# Improving a Two-Helix Minibinder, One Candidate at a Time

The target is a hemerythrin-like domain-containing protein from Burkholderiales, and the binder is a minibinder of 68 residues.

Target sequence: MSASLFDLLHESHEIQRQLCRRLTAARASTAQREQVFLQLKVELEAHAAAEERFLYVPLLMTDPGLSSSRHALSEHHQIEELCEELSVSDKQGEAWLDTAKRLGEKVRHHLKEEERKFFKVAGRILDVDKKDMLGRRYQKDLVRMRKKYAADYQRVDVSSAGEVVAAPR

Starting design: LEEILEELLDEAFAELRRGFRALRFSDSSDSSDSSDSSESTREKIDRVRELAKEFMEIDDLAEAIAAQ

This is the structural model for those sequences.
Amino acid sequence: MSASLFDLLHESHEIQRQLCRRLTAARASTAQREQVFLQLKVELEAHAAAEERFLYVPLLMTDPGLSSSRHALSEHHQIEELCEELSVSDKQGEAWLDTAKRLGEKVRHHLKEEERKFFKVAGRILDVDKKDMLGRRYQKDLVRMRKKYAADYQRVDVSSAGEVVAAPR
Amino acid sequence: LEEILEELLDEAFAELRRGFRALRFSDSSDSSDSSDSSESTREKIDRVRELAKEFMEIDDLAEAIAAQ
């Protein structure tokens, strides 16, 4: 019953790992890498927002959880900075690919640290009922934030040319 | 209705993130606030915790309203 929070977090982690692998695949075109980066950025930012809200915010309220929360939020910020650098960089440049590789390595290191250290700390602090509630709120917020960020990033690309409001199914 | 509450939550969370980012995240996890500018770090942690408490209270209210 309480495994739903960490299982849900792991599901997003596996998506991130797969996208990081695709981001730096040797045969990918520049256009393919940009499209994979958009997907990765959406997942990274949606996961970080929901995870901070429903895991690290509760943890930082406790003395034993504070250090893990500070570490994880710092790493989330560093990942966000790499994503911003990629968003404004020339996607055809060699520096873009170098930064994308740094992002992938930073993400992998961060996910391992969460799974091996921070989630264990959380499991000791959070009781079963709280983990169930946080898991449901995390999942709801993850779905909402994925949609919000996907729309925002697509809208940024289109907003310089005008808006598109008709959206049939 | 629920979208208005979600916007309030996102704004409260953005404030919380800004407060947390004002902490220097380079502190070691094994020696927090022991000998350096511990008063400044402790005050920032206390403020982040106040923002987190406000966020959690708003989230609980939003969930209670959504359940109605």

The binder lays two helices, joined by a flexible Ser/Asp-rich linker, against a mostly helical face of the target. In helix 1, Leu16 meets target Val57, Phe13 covers target Ala49, Glu52 and Arg53, and Phe20 reaches target Arg70 and Leu73. Charged neighbors frame this strip: Asp10 pairs with target Arg53 and Arg144, Arg17 with target Glu52, and Arg21 with target Glu80. In helix 2, Ile45, Val48 and Met56 add greasy contacts, Arg49 grips the loop around target Thr62, and Asp59, Asp60 and Glu63 face target Arg137 and Lys140.

The structures are computed models, and whether a substitution helps, hurts or preserves binding is also a computed judgment, not a measurement. Each candidate is compared with the best design so far.

## 1. F25Q

This substitution near the end of helix 1 is predicted to leave binding about the same, so the starting design remains the best. Phe25 only grazes target Arg70 and Ser74, and Gln25 makes no steady contact. Swapping an aromatic ring for a polar chain probably matters little where neither touches much.

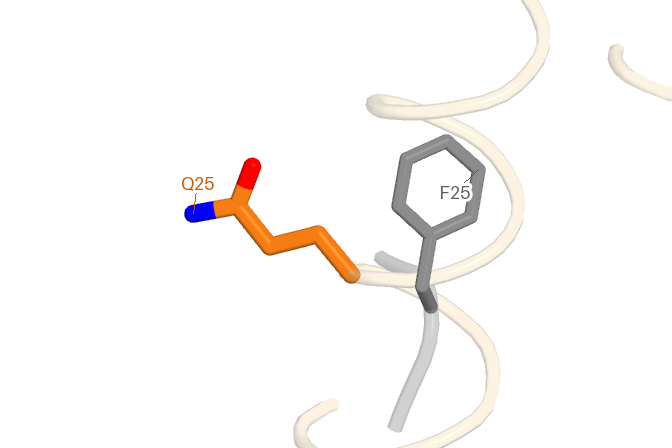
F25Q, with the old binder laid onto the new pose; the old side chain is gray and the new one orange, and no target residue (blue in these views) is close enough to be drawn. Here and below, any dashes link polar atoms that lie close in one sampled model; the text follows the consensus of the predictions, so the two can differ.

## 2. R21Y + F25S + R49W

The predicted effect of this trio is negative, and none of it is kept. Tyr21 still hydrogen-bonds to target His77 but loses the salt bridge to target Glu80. Ser25 touches nothing steadily. In helix 2, Trp49 keeps only target Met61, giving up the loop hydrogen bonds and the salt bridge to target Asp63. Lost charge pairing is a likely factor, though the three changes cannot be separated.

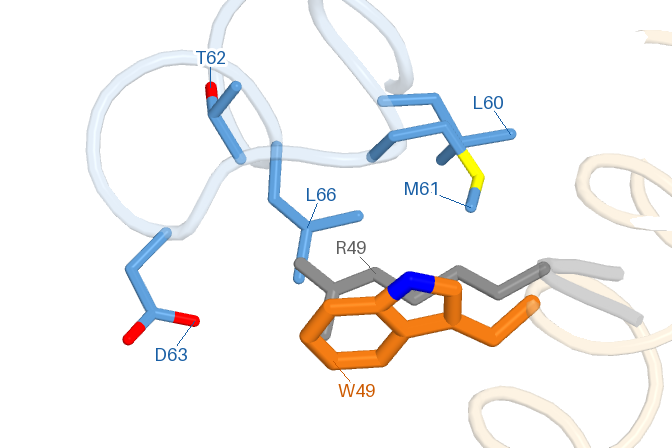
R49W beside target Leu60, Met61, Thr62, Asp63 and Leu66.

## 3. E6D

Binding is predicted to hold steady with this change near the start of helix 1, and the starting design stays in place. Glu6 rests against target Arg144; Asp6 does too, and also forms a salt bridge with it. Both side chains are acidic, which plausibly explains why a basic partner accepts either.

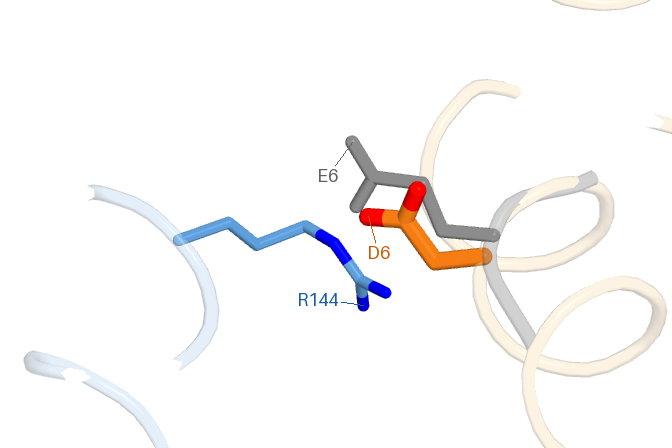
E6D beside target Arg144.

## 4. D59E

Lengthening this helix 2 acid by one carbon is predicted to make no real difference, so Asp59 stays. Asp59 touches target Phe54 and pairs with target Arg137. Glu59 keeps Phe54 but pairs with target Arg53 instead, while the binder's Glu63 takes up Arg137 and drops target Lys140. The negative charge is preserved, so one basic partner may simply replace another.

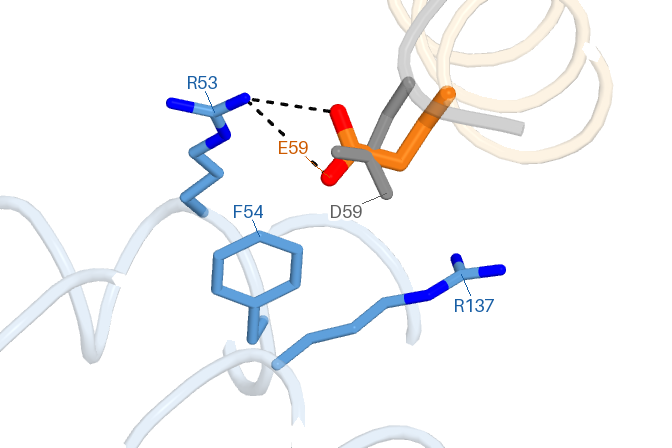
D59E beside target Arg53, Phe54 and Arg137.

## 5. R21Y + R24K

This helix 1 pair is predicted to bind about as well as the best design so far, and is not adopted. Tyr21 still lies against target His77 but loses its hydrogen bond and the salt bridge to target Glu80. Lys24 settles on target Ser74, where Arg24 had only brushed target Arg70. The new contact may offset some of the loss, but the pair does not show each share.

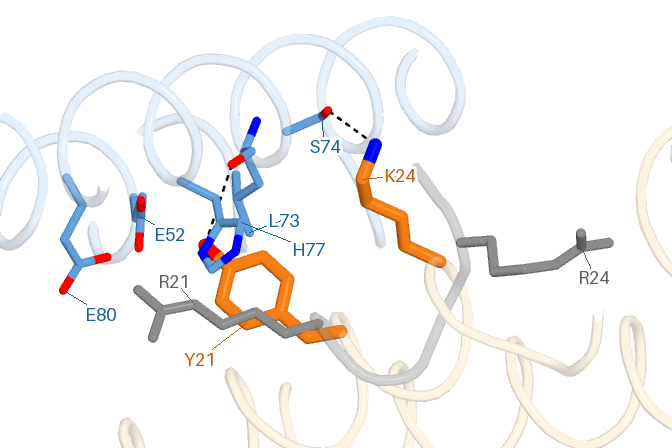
R21Y and R24K beside target Glu52, Leu73, Ser74, His77 and Glu80.

## 6. E6K + F13W + R49A

Together, these three substitutions are predicted to weaken binding, and the starting design is retained. Lys6 loses contact with target Arg144, as might be expected between two positive charges. Trp13 trades target Ala49 for target Val57 while keeping Glu52 and Arg53. Ala49 of the binder is too short to replace any of Arg49's loop contacts. Which change costs most is unresolved.

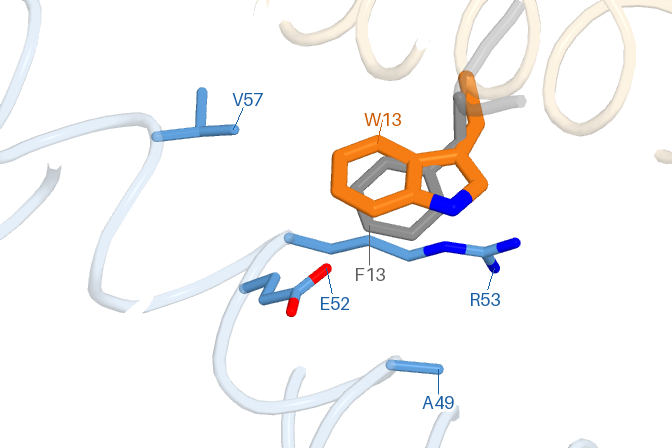
F13W beside target Ala49, Glu52, Arg53 and Val57.

## 7. F25Y + D60Q

Here the prediction is no clear change, and neither substitution is carried forward. Tyr25, like Gln25 before it, finds no steady partner. In helix 2, Gln60 lacks the charge that lets Asp60 pair with target Arg137. Asp59 and Glu63 still supply negative charge nearby, which may cushion that loss.

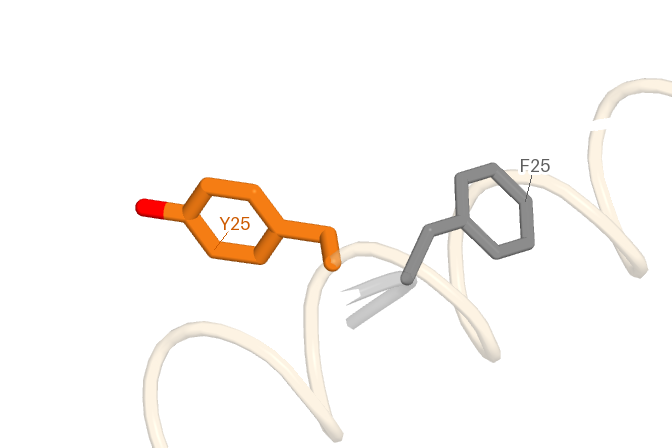
F25Y, with the old binder laid onto the new pose; no target residue is close enough to be drawn.

## 8. E6F + E63K

The predicted effect is negative, so both glutamates remain. Phe6 still covers target Arg144, but without a negative charge. At the far end of helix 2, Lys63 lies against target Met133 and Arg137 and loses Glu63's salt bridge to target Lys140. Placing a positive charge in this basic patch is a plausible cost, although the pair leaves its share open.

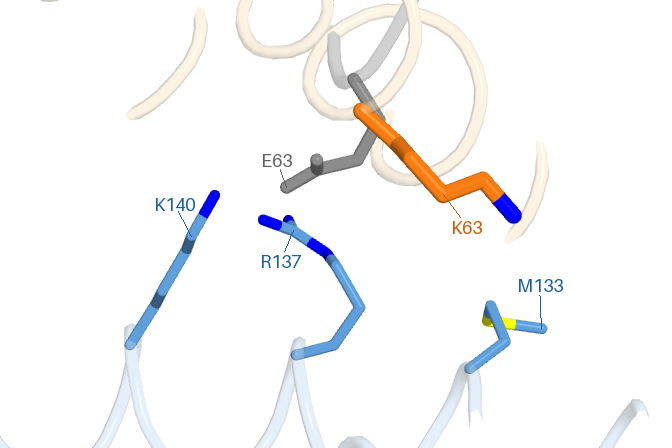
E63K beside target Met133, Arg137 and Lys140.

## 9. L23S + F25Y + F55V

This combination is predicted to weaken binding, and the starting design stands. Ser23 and Tyr25 make no steady contact, at positions that had little to begin with. The clearer loss is in helix 2, where Val55 no longer reaches target Arg53 as Phe55 does. The smaller side chain may leave a gap, but the blame cannot be assigned with certainty.

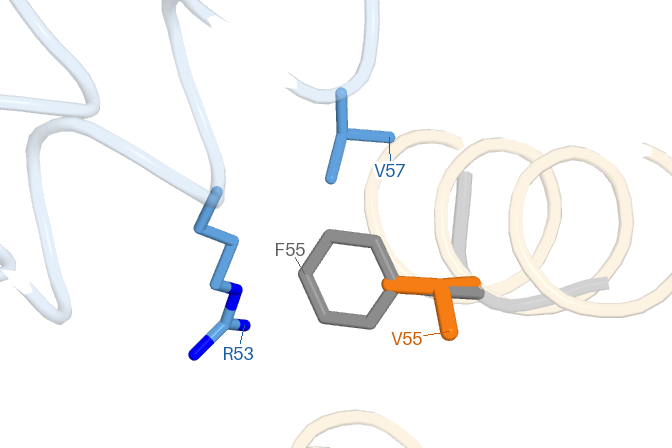
F55V beside target Arg53 and Val57.

## 10. L16Q

This single substitution in the middle of helix 1 is predicted to weaken binding, so Leu16 is kept. Leu16 sits on target Val57; Gln16 merely grazes Val57 and target Leu60. A polar side chain is a poor match for these greasy neighbors, the likeliest reason for the drop.

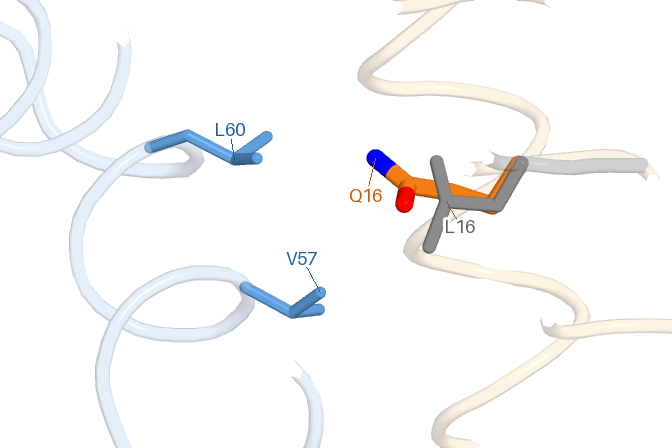
L16Q beside target Val57 and Leu60.

## 11. R49F

Tested alone in helix 2, this substitution is predicted to weaken binding, and Arg49 remains. Phe49 covers target Leu60, Met61 and Leu66, so greasy contact is plentiful. What disappears is the hydrogen bonding to the backbone of target Leu60 and Thr62 and the salt bridge to target Asp63. An uncharged ring cannot supply that pairing, which probably outweighs the added packing.

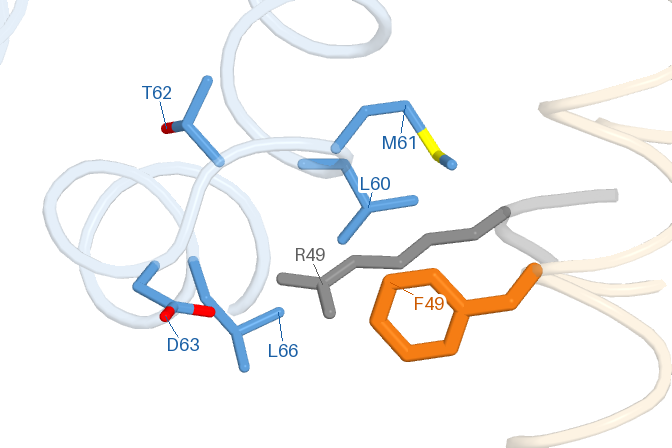
R49F beside target Leu60, Met61, Thr62, Asp63 and Leu66.

## 12. E6S + F55W + E63K

As a set, these substitutions have a negative predicted effect, and none is adopted. Ser6 hydrogen-bonds to target Arg144, and Trp55 keeps target Arg53 while adding target Phe54. Lys63, however, places its positive charge close to target Arg137. That repulsion is a reasonable suspect, but the set does not isolate it.

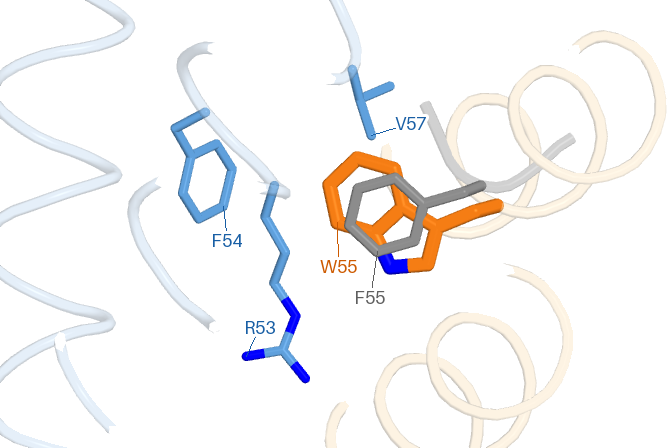
F55W beside target Arg53, Phe54 and Val57.

## 13. F13A + K53R

This pair is predicted to strengthen binding and becomes the best design so far, with both substitutions carried forward. Ala13, in helix 1, keeps target Arg53 but gives up target Ala49 and Glu52. In helix 2, Arg53 of the binder settles onto target Met61, which Lys53 had only skimmed. The longer arginine may contribute through that contact, but the gain belongs to the pair.

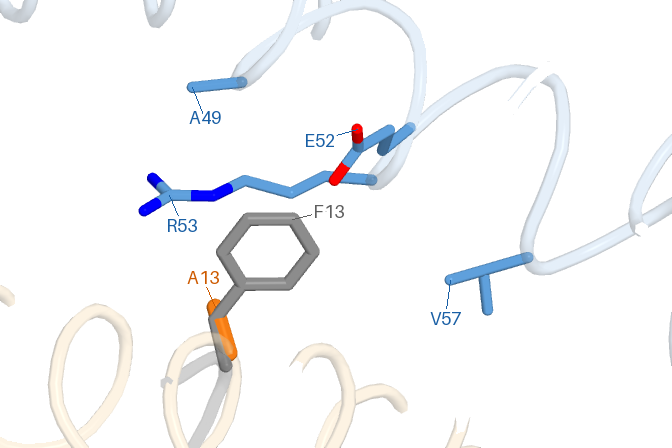
F13A beside target Ala49, Glu52, Arg53 and Val57.

## 14. R21Q + L23E + D59E

On the new background, this trio is predicted to weaken binding and is set aside. Gln21 still touches target His77 but cannot form a salt bridge with target Glu80. Glu23 loses Leu23's contact with target Arg70. Glu59 keeps all of Asp59's contacts, so the helix 1 changes look the likelier source of trouble, though this remains an inference.

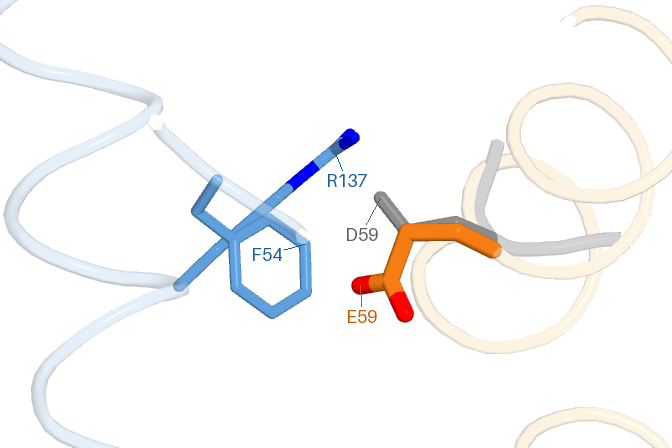
D59E beside target Phe54 and Arg137.

## 15. L16I

The predicted effect of this lone substitution is positive, and Ile16 joins F13A and K53R in the best design so far. In that background Leu16 only skims target Val57, whereas Ile16 makes firm contact. Both side chains are greasy and equal in size, so the difference probably lies in shape: isoleucine branches closer to the backbone.

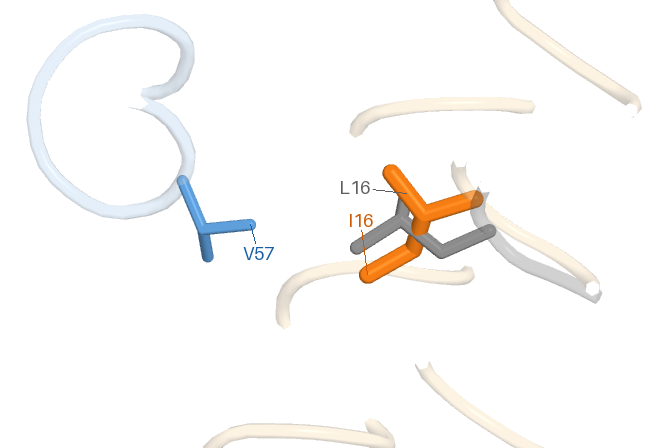
L16I beside target Val57.

## 16. E63M

Replacing this helix 2 acid with methionine is predicted to keep binding about level, so Glu63 stays. Met63 still lies against target Arg137, but the salt bridges to Arg137 and target Lys140 are gone. Retained packing may compensate for the missing charge; the contacts alone do not settle it.

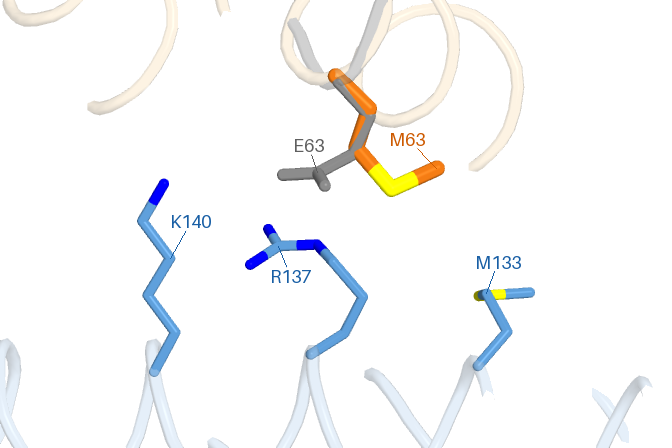
E63M beside target Met133, Arg137 and Lys140.

## 17. F20L + R24N + A64R

This trio is predicted to strengthen binding, and all three substitutions are carried forward. In helix 1, Leu20 keeps target Leu60 and Leu73 but leaves Ser69 and Arg70. Asn24 gains hydrogen bonds to both the backbone and side chain of target Arg70, where Arg24 had no steady contact. Arg64, in helix 2, touches nothing steadily. Asn24's polar contacts are the most visible gain, but its share is not isolated.

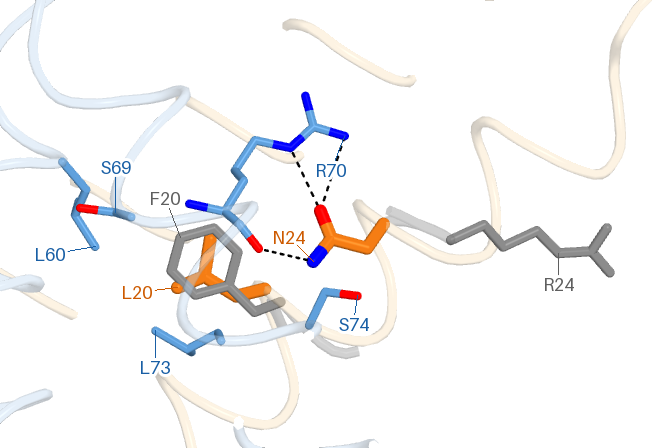
F20L and R24N beside target Leu60, Ser69, Arg70, Leu73 and Ser74.

## The overall best design

The last candidate is the overall best, predicted to bind far more strongly than the starting design. It carries F13A, K53R, L16I, F20L, R24N and A64R.

Final design: LEEILEELLDEAAAEIRRGLRALNFSDSSDSSDSSDSSESTREKIDRVRELAREFMEIDDLAERIAAQ

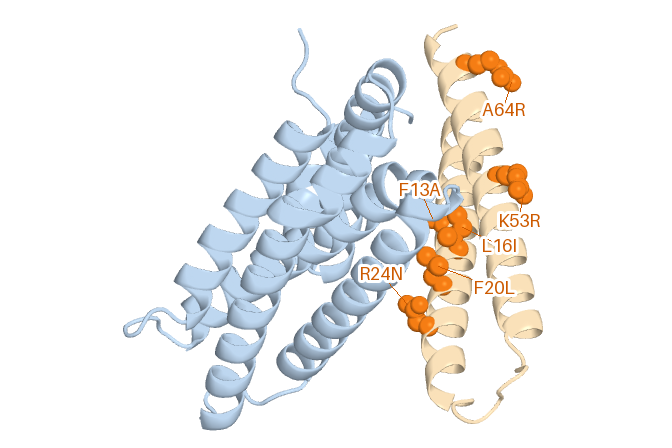
The whole final complex, with the target in pale blue, the binder in pale orange and the side chains that differ from the start as orange spheres.

## What this target wants from a binder

The predictions favor a greasy side chain at position 16, facing target Val57: isoleucine over leucine, and leucine over glutamine. They also favor arginine at 49, which joins the target's Leu60–Asp63 stretch through hydrogen bonds and charge. Phenylalanine alone is worse there, and tryptophan and alanine appear only in weaker combinations.

Acids suit the basic patch around target Arg137, Lys140 and Arg144. Aspartate and glutamate are interchangeable at 6, and also at 59 when tested alone. At 63, methionine is tolerated, so the acid is not essential, but lysine appears only in weaker combinations and is best avoided.

Other lessons are more tentative. Alanine at 13 with arginine at 53, and leucine at 20 with asparagine at 24, come from successful groups whose members were not tested separately. Phenylalanine at 55 and leucine at 23 look worth keeping, since their replacements appear only in weaker groups. Arginine at 21 offers charge pairing with target Glu80, yet tyrosine is tolerated alongside lysine at 24. Position 25 has little contact to lose, and changing it alone to glutamine makes no clear difference.